Q: How does a nanobody grip a helical surface where lysines and acidic residues crowd around hydrophobic side chains?

A: It has to cover the oily parts without leaving charges buried and unpaired. Here that surface belongs to the small subunit of exodeoxyribonuclease 7 from Clostridium bornimense. All structures and binding effects are model predictions, and experiments could disagree.

Q: The target sequence is: MKDFEKKSVALEQIVKNLEDENLTLDKAMKEYEKGVFLAKELMDMLDTAESKINVLTSQGEKKFIDEEEEL

The starting nanobody is: QVQLVESGGGLVQAGGSLRLSCAASGSVSNILSTGWYRQAPGKQRELVAVIRRYLSNIYADSVEGRSTISSDNAKNTVYLQLSSLKPEDTAVYYCNARKYYPDDDDDDDDYWGQGTQVTVSS

Where does it sit?

A: It has no reliably predicted position. Each candidate mutates the nanobody and is compared with the parent, the best design so far. Numbering is sequential along each chain, with no antibody scheme.

Q: What do V28I in CDR1 and R98F in CDR3 do?

A: They bring a large predicted gain and become the parent. A pose emerges with F98 against target K30 and K34, while I28 makes no lasting contact. Phenylalanine plausibly suits the lysines' hydrocarbon stems, where arginine would meet repulsion, though neither mutation is tested alone.

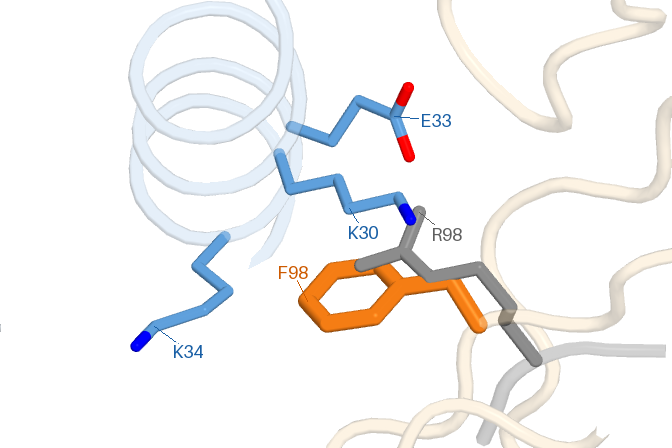
R98F near target K30, E33 and K34, with the old side chain gray, the new one orange and target residues blue. In every panel, a dashed line is a polar contact in that particular model; a bond that most other predictions lack is treated as absent in the text.

Q: And P102V, D107S and D109E in CDR3?

A: This candidate is expected to be a stronger binder and becomes the parent. P102 touches target F37, whereas valine also reaches K7 and L38. Positions 107 and 109 stay off the target, so the wider coverage may help, but the credit cannot be divided.

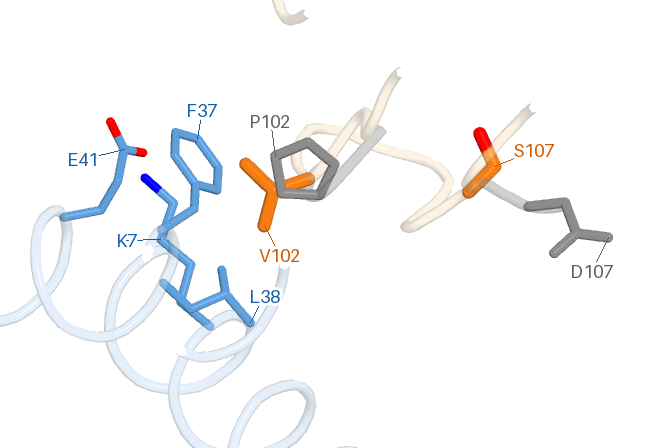
P102V and D107S with target K7, F37, L38 and E41.

Q: What about S33I in CDR1, with Y100V and D103G in CDR3?

A: These are predicted to be harmful, so the parent stays. I33 trades serine's hydrogen bond to target E33 for nonpolar contact around it. V100 keeps target K34 and F37 but loses L38, and G103 gives up a faint touch on K6. New backbone hydrogen bonds from CDR2 apparently do not compensate.

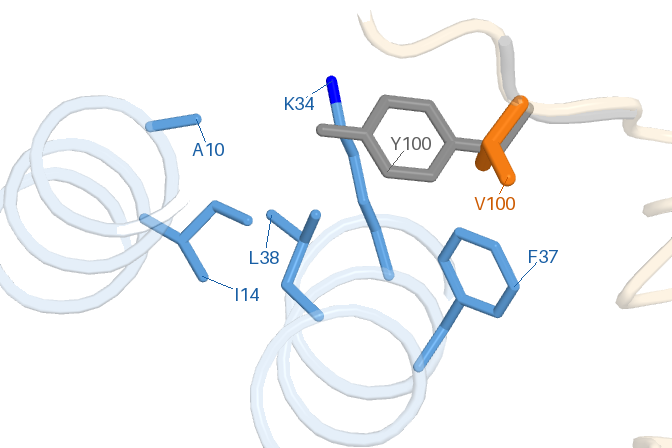
Y100V with target K34, F37 and L38.

Q: R52Q in CDR2, with F98S and V102F?

A: A large predicted loss, with no dependable pose. In the parent, R52 lies against target E33. Removing that positive charge and the F98 ring while enlarging position 102 offers several possible causes.

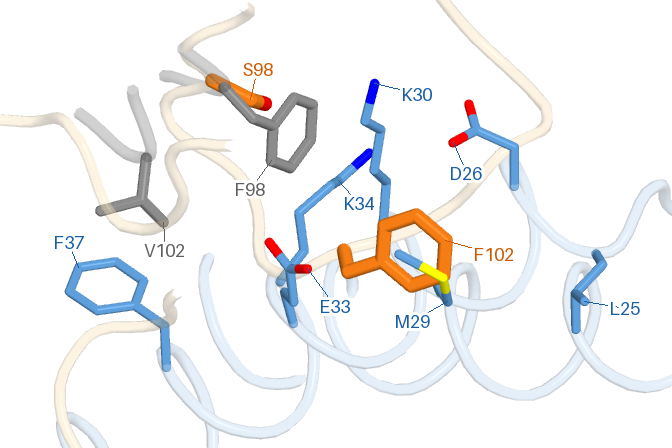
V102F and F98S laid onto the parent's pose, near target K30, K34 and F37.

Q: How about Y54Q and L55W in CDR2, with Y100L?

A: The candidate is expected to be a much weaker binder, and cannot be placed reliably. The parent's Y54 rests on target F37 and K40, and L55 on Y32, E33 and V36. Losing both tyrosine rings may uncover F37, and tryptophan may crowd its neighbors.

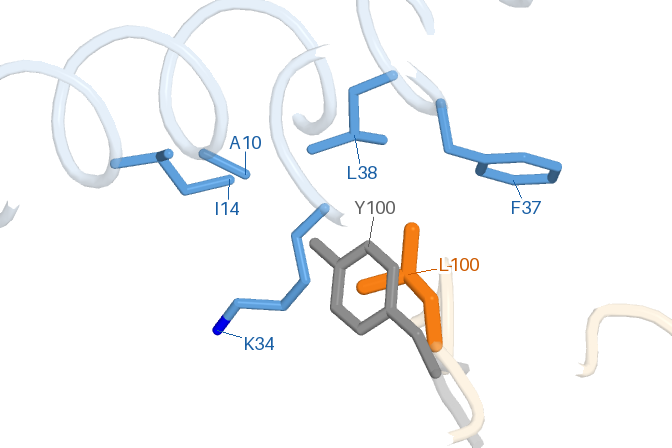
Y100L with target K34, F37 and L38.

Q: S33G, Y100W and V102L?

A: They are predicted to be very harmful. W100 touches the same target residues as tyrosine, but G33 loses the hydrogen bond to target E33, and L102 leaves F37 and L38 for K6, K7 and A10. Keeping an aromatic at 100 is not enough in this combination.

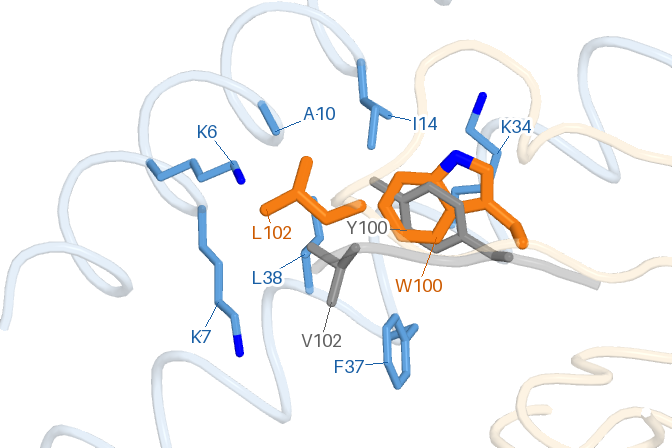
Y100W and V102L with target K6, K7, A10, F37 and L38.

Q: Y100D with D106N, both in CDR3?

A: The predicted loss is large, and the pose becomes uncertain. D106 only grazes target A10, so the likelier cause is a short, charged aspartate replacing the ring over target F37 and L38.

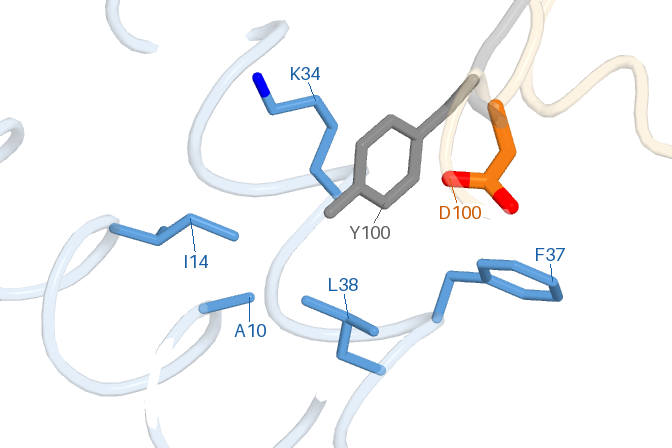
Y100D with target K34, F37 and L38.

Q: And Y54Q with Y100K?

A: This pair is also predicted to be very harmful, leaving no trustworthy pose. Both rings against target F37 disappear, and the new lysine could be repelled by target K34.

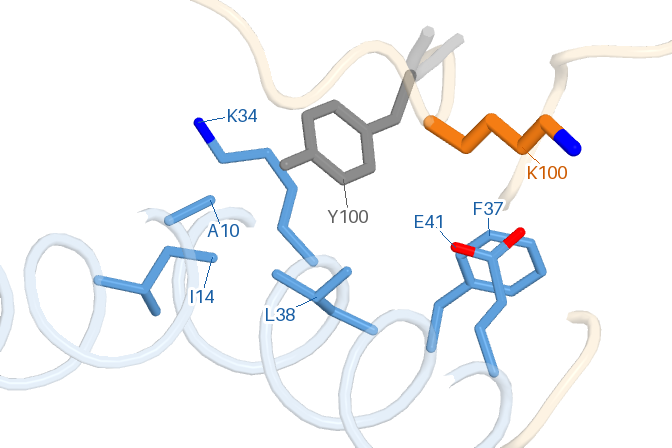
Y100K with target K34, F37, L38 and E41.

Q: What happens with L32M in CDR1, Y100E and D103Q?

A: A much weaker binder is expected. M32 keeps leucine's contacts with target E33, K34 and F37, while Q103 stays clear. E100 retains only F37 and brings its charge near target E41, probably a repulsive pairing. Framework Y37 also loses its hydrogen bond to target D26.

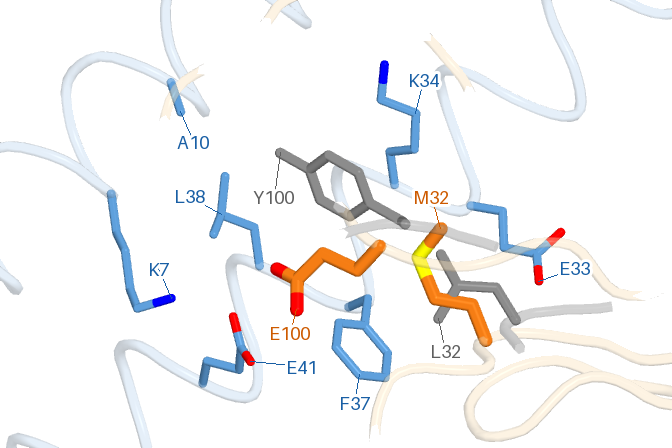
Y100E and L32M with target E33, K34, F37 and E41.

Q: S33N with L55G?

A: That is a predicted loss. Asparagine preserves the hydrogen bond to target E33, but glycine abandons Y32, E33 and V36. The missing leucine is the likelier cause, even though binder Y54 picks up target V36.

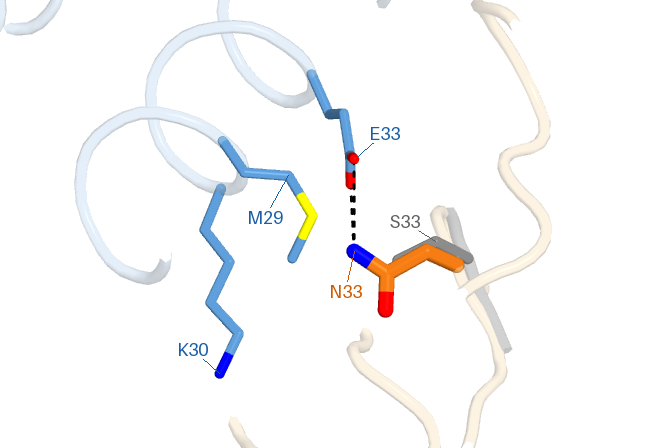
S33N with target M29, K30 and E33.

Q: L55D, with D108N in CDR3?

A: These are predicted to be harmful. D55 exchanges leucine's nonpolar contacts for a hydrogen bond to target Y32. N108 escapes the like charge of target E31 but forfeits the salt bridge to K34. Either exchange could be costly.

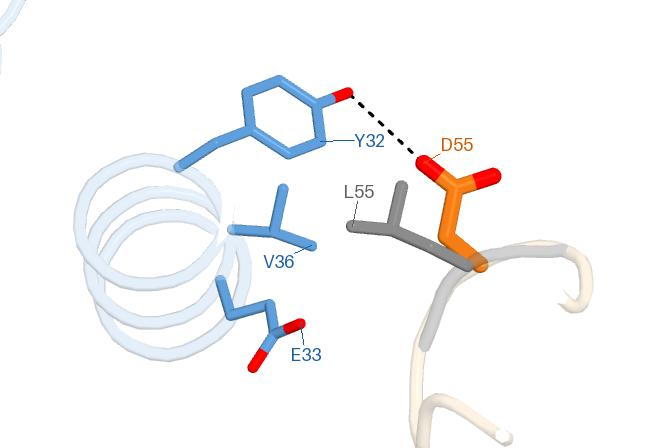
L55D with target Y32, E33 and V36.

Q: What about S33H, with N96Q and F98N in CDR3?

A: The candidate is expected to be a weaker binder. H33 still hydrogen-bonds to target E33, and Q96 loses only a marginal touch on K30. N98 hardly reaches target K30 and leaves K34, suggesting that the ring matters. The pose shifts, and framework Y37 and L47 lose their holds on target D26 and M29.

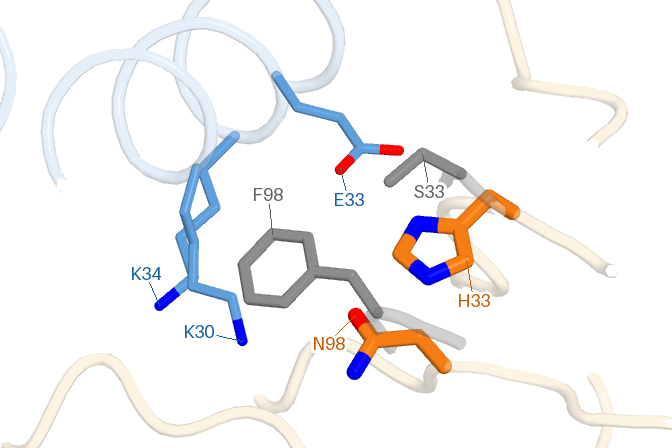
F98N and S33H with target K30, E33 and K34.

Q: I58K in CDR2, with V102P and D106G?

A: They give a predicted gain and become the parent. K58 lies against target M29 as isoleucine does, G106 is clear of the target, and the restored proline touches only F37. Binder D103 gains a salt bridge to target K7, though it nears E41, and binder Y37 gains a hydrogen bond to target K30. These polar links may explain the result, and valine's wider reach appears dispensable.

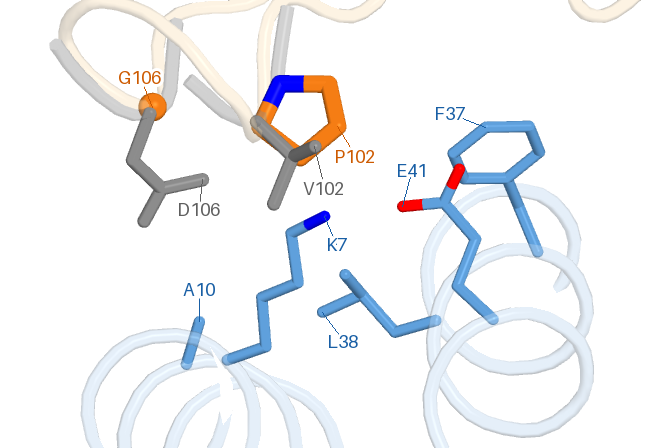
V102P and D106G with target K7, A10, F37 and L38.

Q: R52S, F98Y and P102L?

A: The predicted loss is large, with no credible pose. The mutations remove the arginine beside target E33, add a hydroxyl near K30 and K34, and loosen the loop by F37. Their effects cannot be separated.

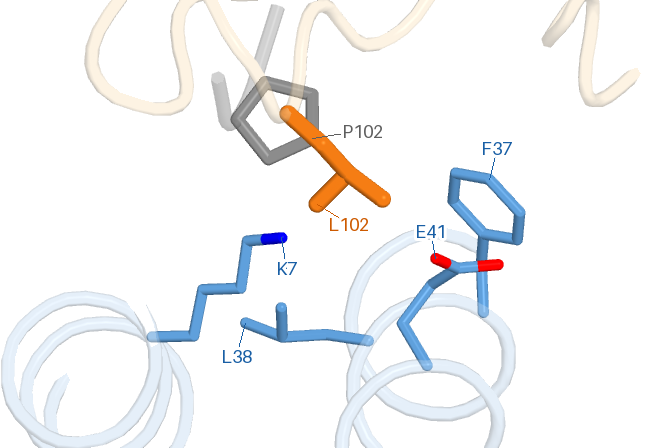
P102L with target K7, F37, L38 and E41.

Q: S33A, with R53P in CDR2?

A: They are predicted to be very harmful, and again no pose is dependable. Alanine cannot supply serine's hydrogen bond to target E33. Proline removes the arginine lying against target F37 and may distort CDR2.

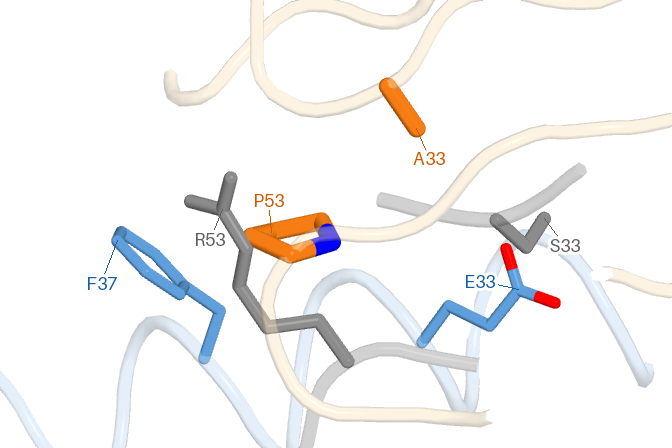
R53P and S33A with target E33 and F37.

Q: Y100Q with P102K?

A: This is expected to be a much weaker binder. K102 leaves target F37 for a salt bridge with E41, and Q100 loses L38. Binder D103 and D104 also lose their links to target K7 and K6. The new ion pair seems poor compensation.

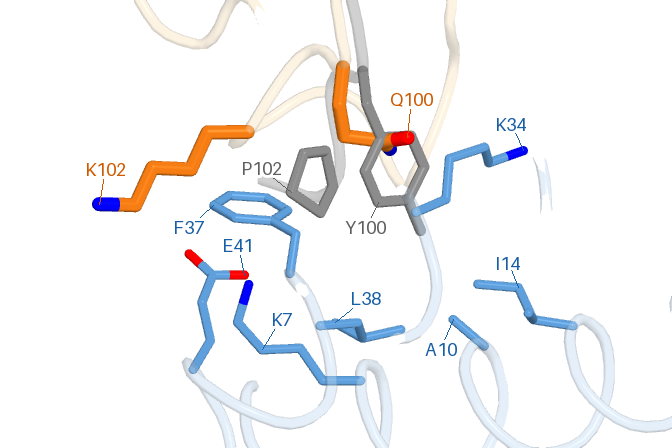
Y100Q and P102K with target K7, F37, L38 and E41.

Q: And R52F with D108E?

A: A large predicted loss. E108 keeps the salt bridge to target K34 but lies less snugly against it. F52 touches target M29 and E33 without offering a positive charge. Binder S33 and Y37 lose their hydrogen bonds to target E33 and D26, which may outweigh new backbone bonds from CDR2.

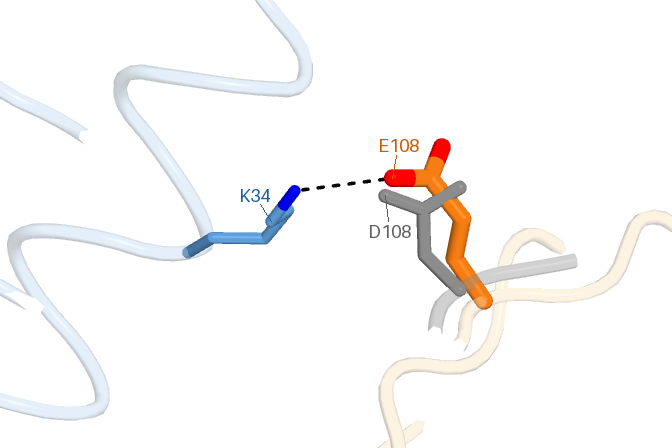
D108E with target K34.

Q: Which design comes out best?

A: The one carrying V28I, I58K, R98F, D106G, D107S and D109E, with proline back at 102. It is a large predicted gain over the start, with a moderately confident interface.

Its sequence is: QVQLVESGGGLVQAGGSLRLSCAASGSISNILSTGWYRQAPGKQRELVAVIRRYLSNKYADSVEGRSTISSDNAKNTVYLQLSSLKPEDTAVYYCNAFKYYPDDDGSDEDYWGQGTQVTVSS

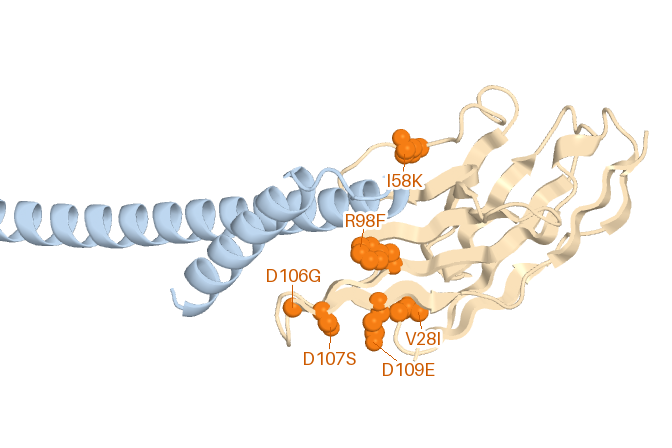
The final complex, with the target pale blue, the binder pale orange and side chains that differ from the start as orange spheres.

Q: What does this target want from a binder?

A: The predictions favor covering target F37 and its neighbors with binder L32, R53, Y54, Y100 and a compact proline or valine at 102. They also favor phenylalanine at 98 across target K30 and K34, and leucine at 55 against Y32 and V36.

Around that core, they favor matched polar groups: binder S33 and R52 at target E33, framework Y37 at D26 and K30, and aspartates 103, 108 and 110 at K7, K34 and K30.

They disfavor replacing Y100 or R52, shrinking L55 or F98, removing the hydrogen-bond donor at 33, and putting bulk at 102. Because every candidate combines mutations, these preferences remain inferences.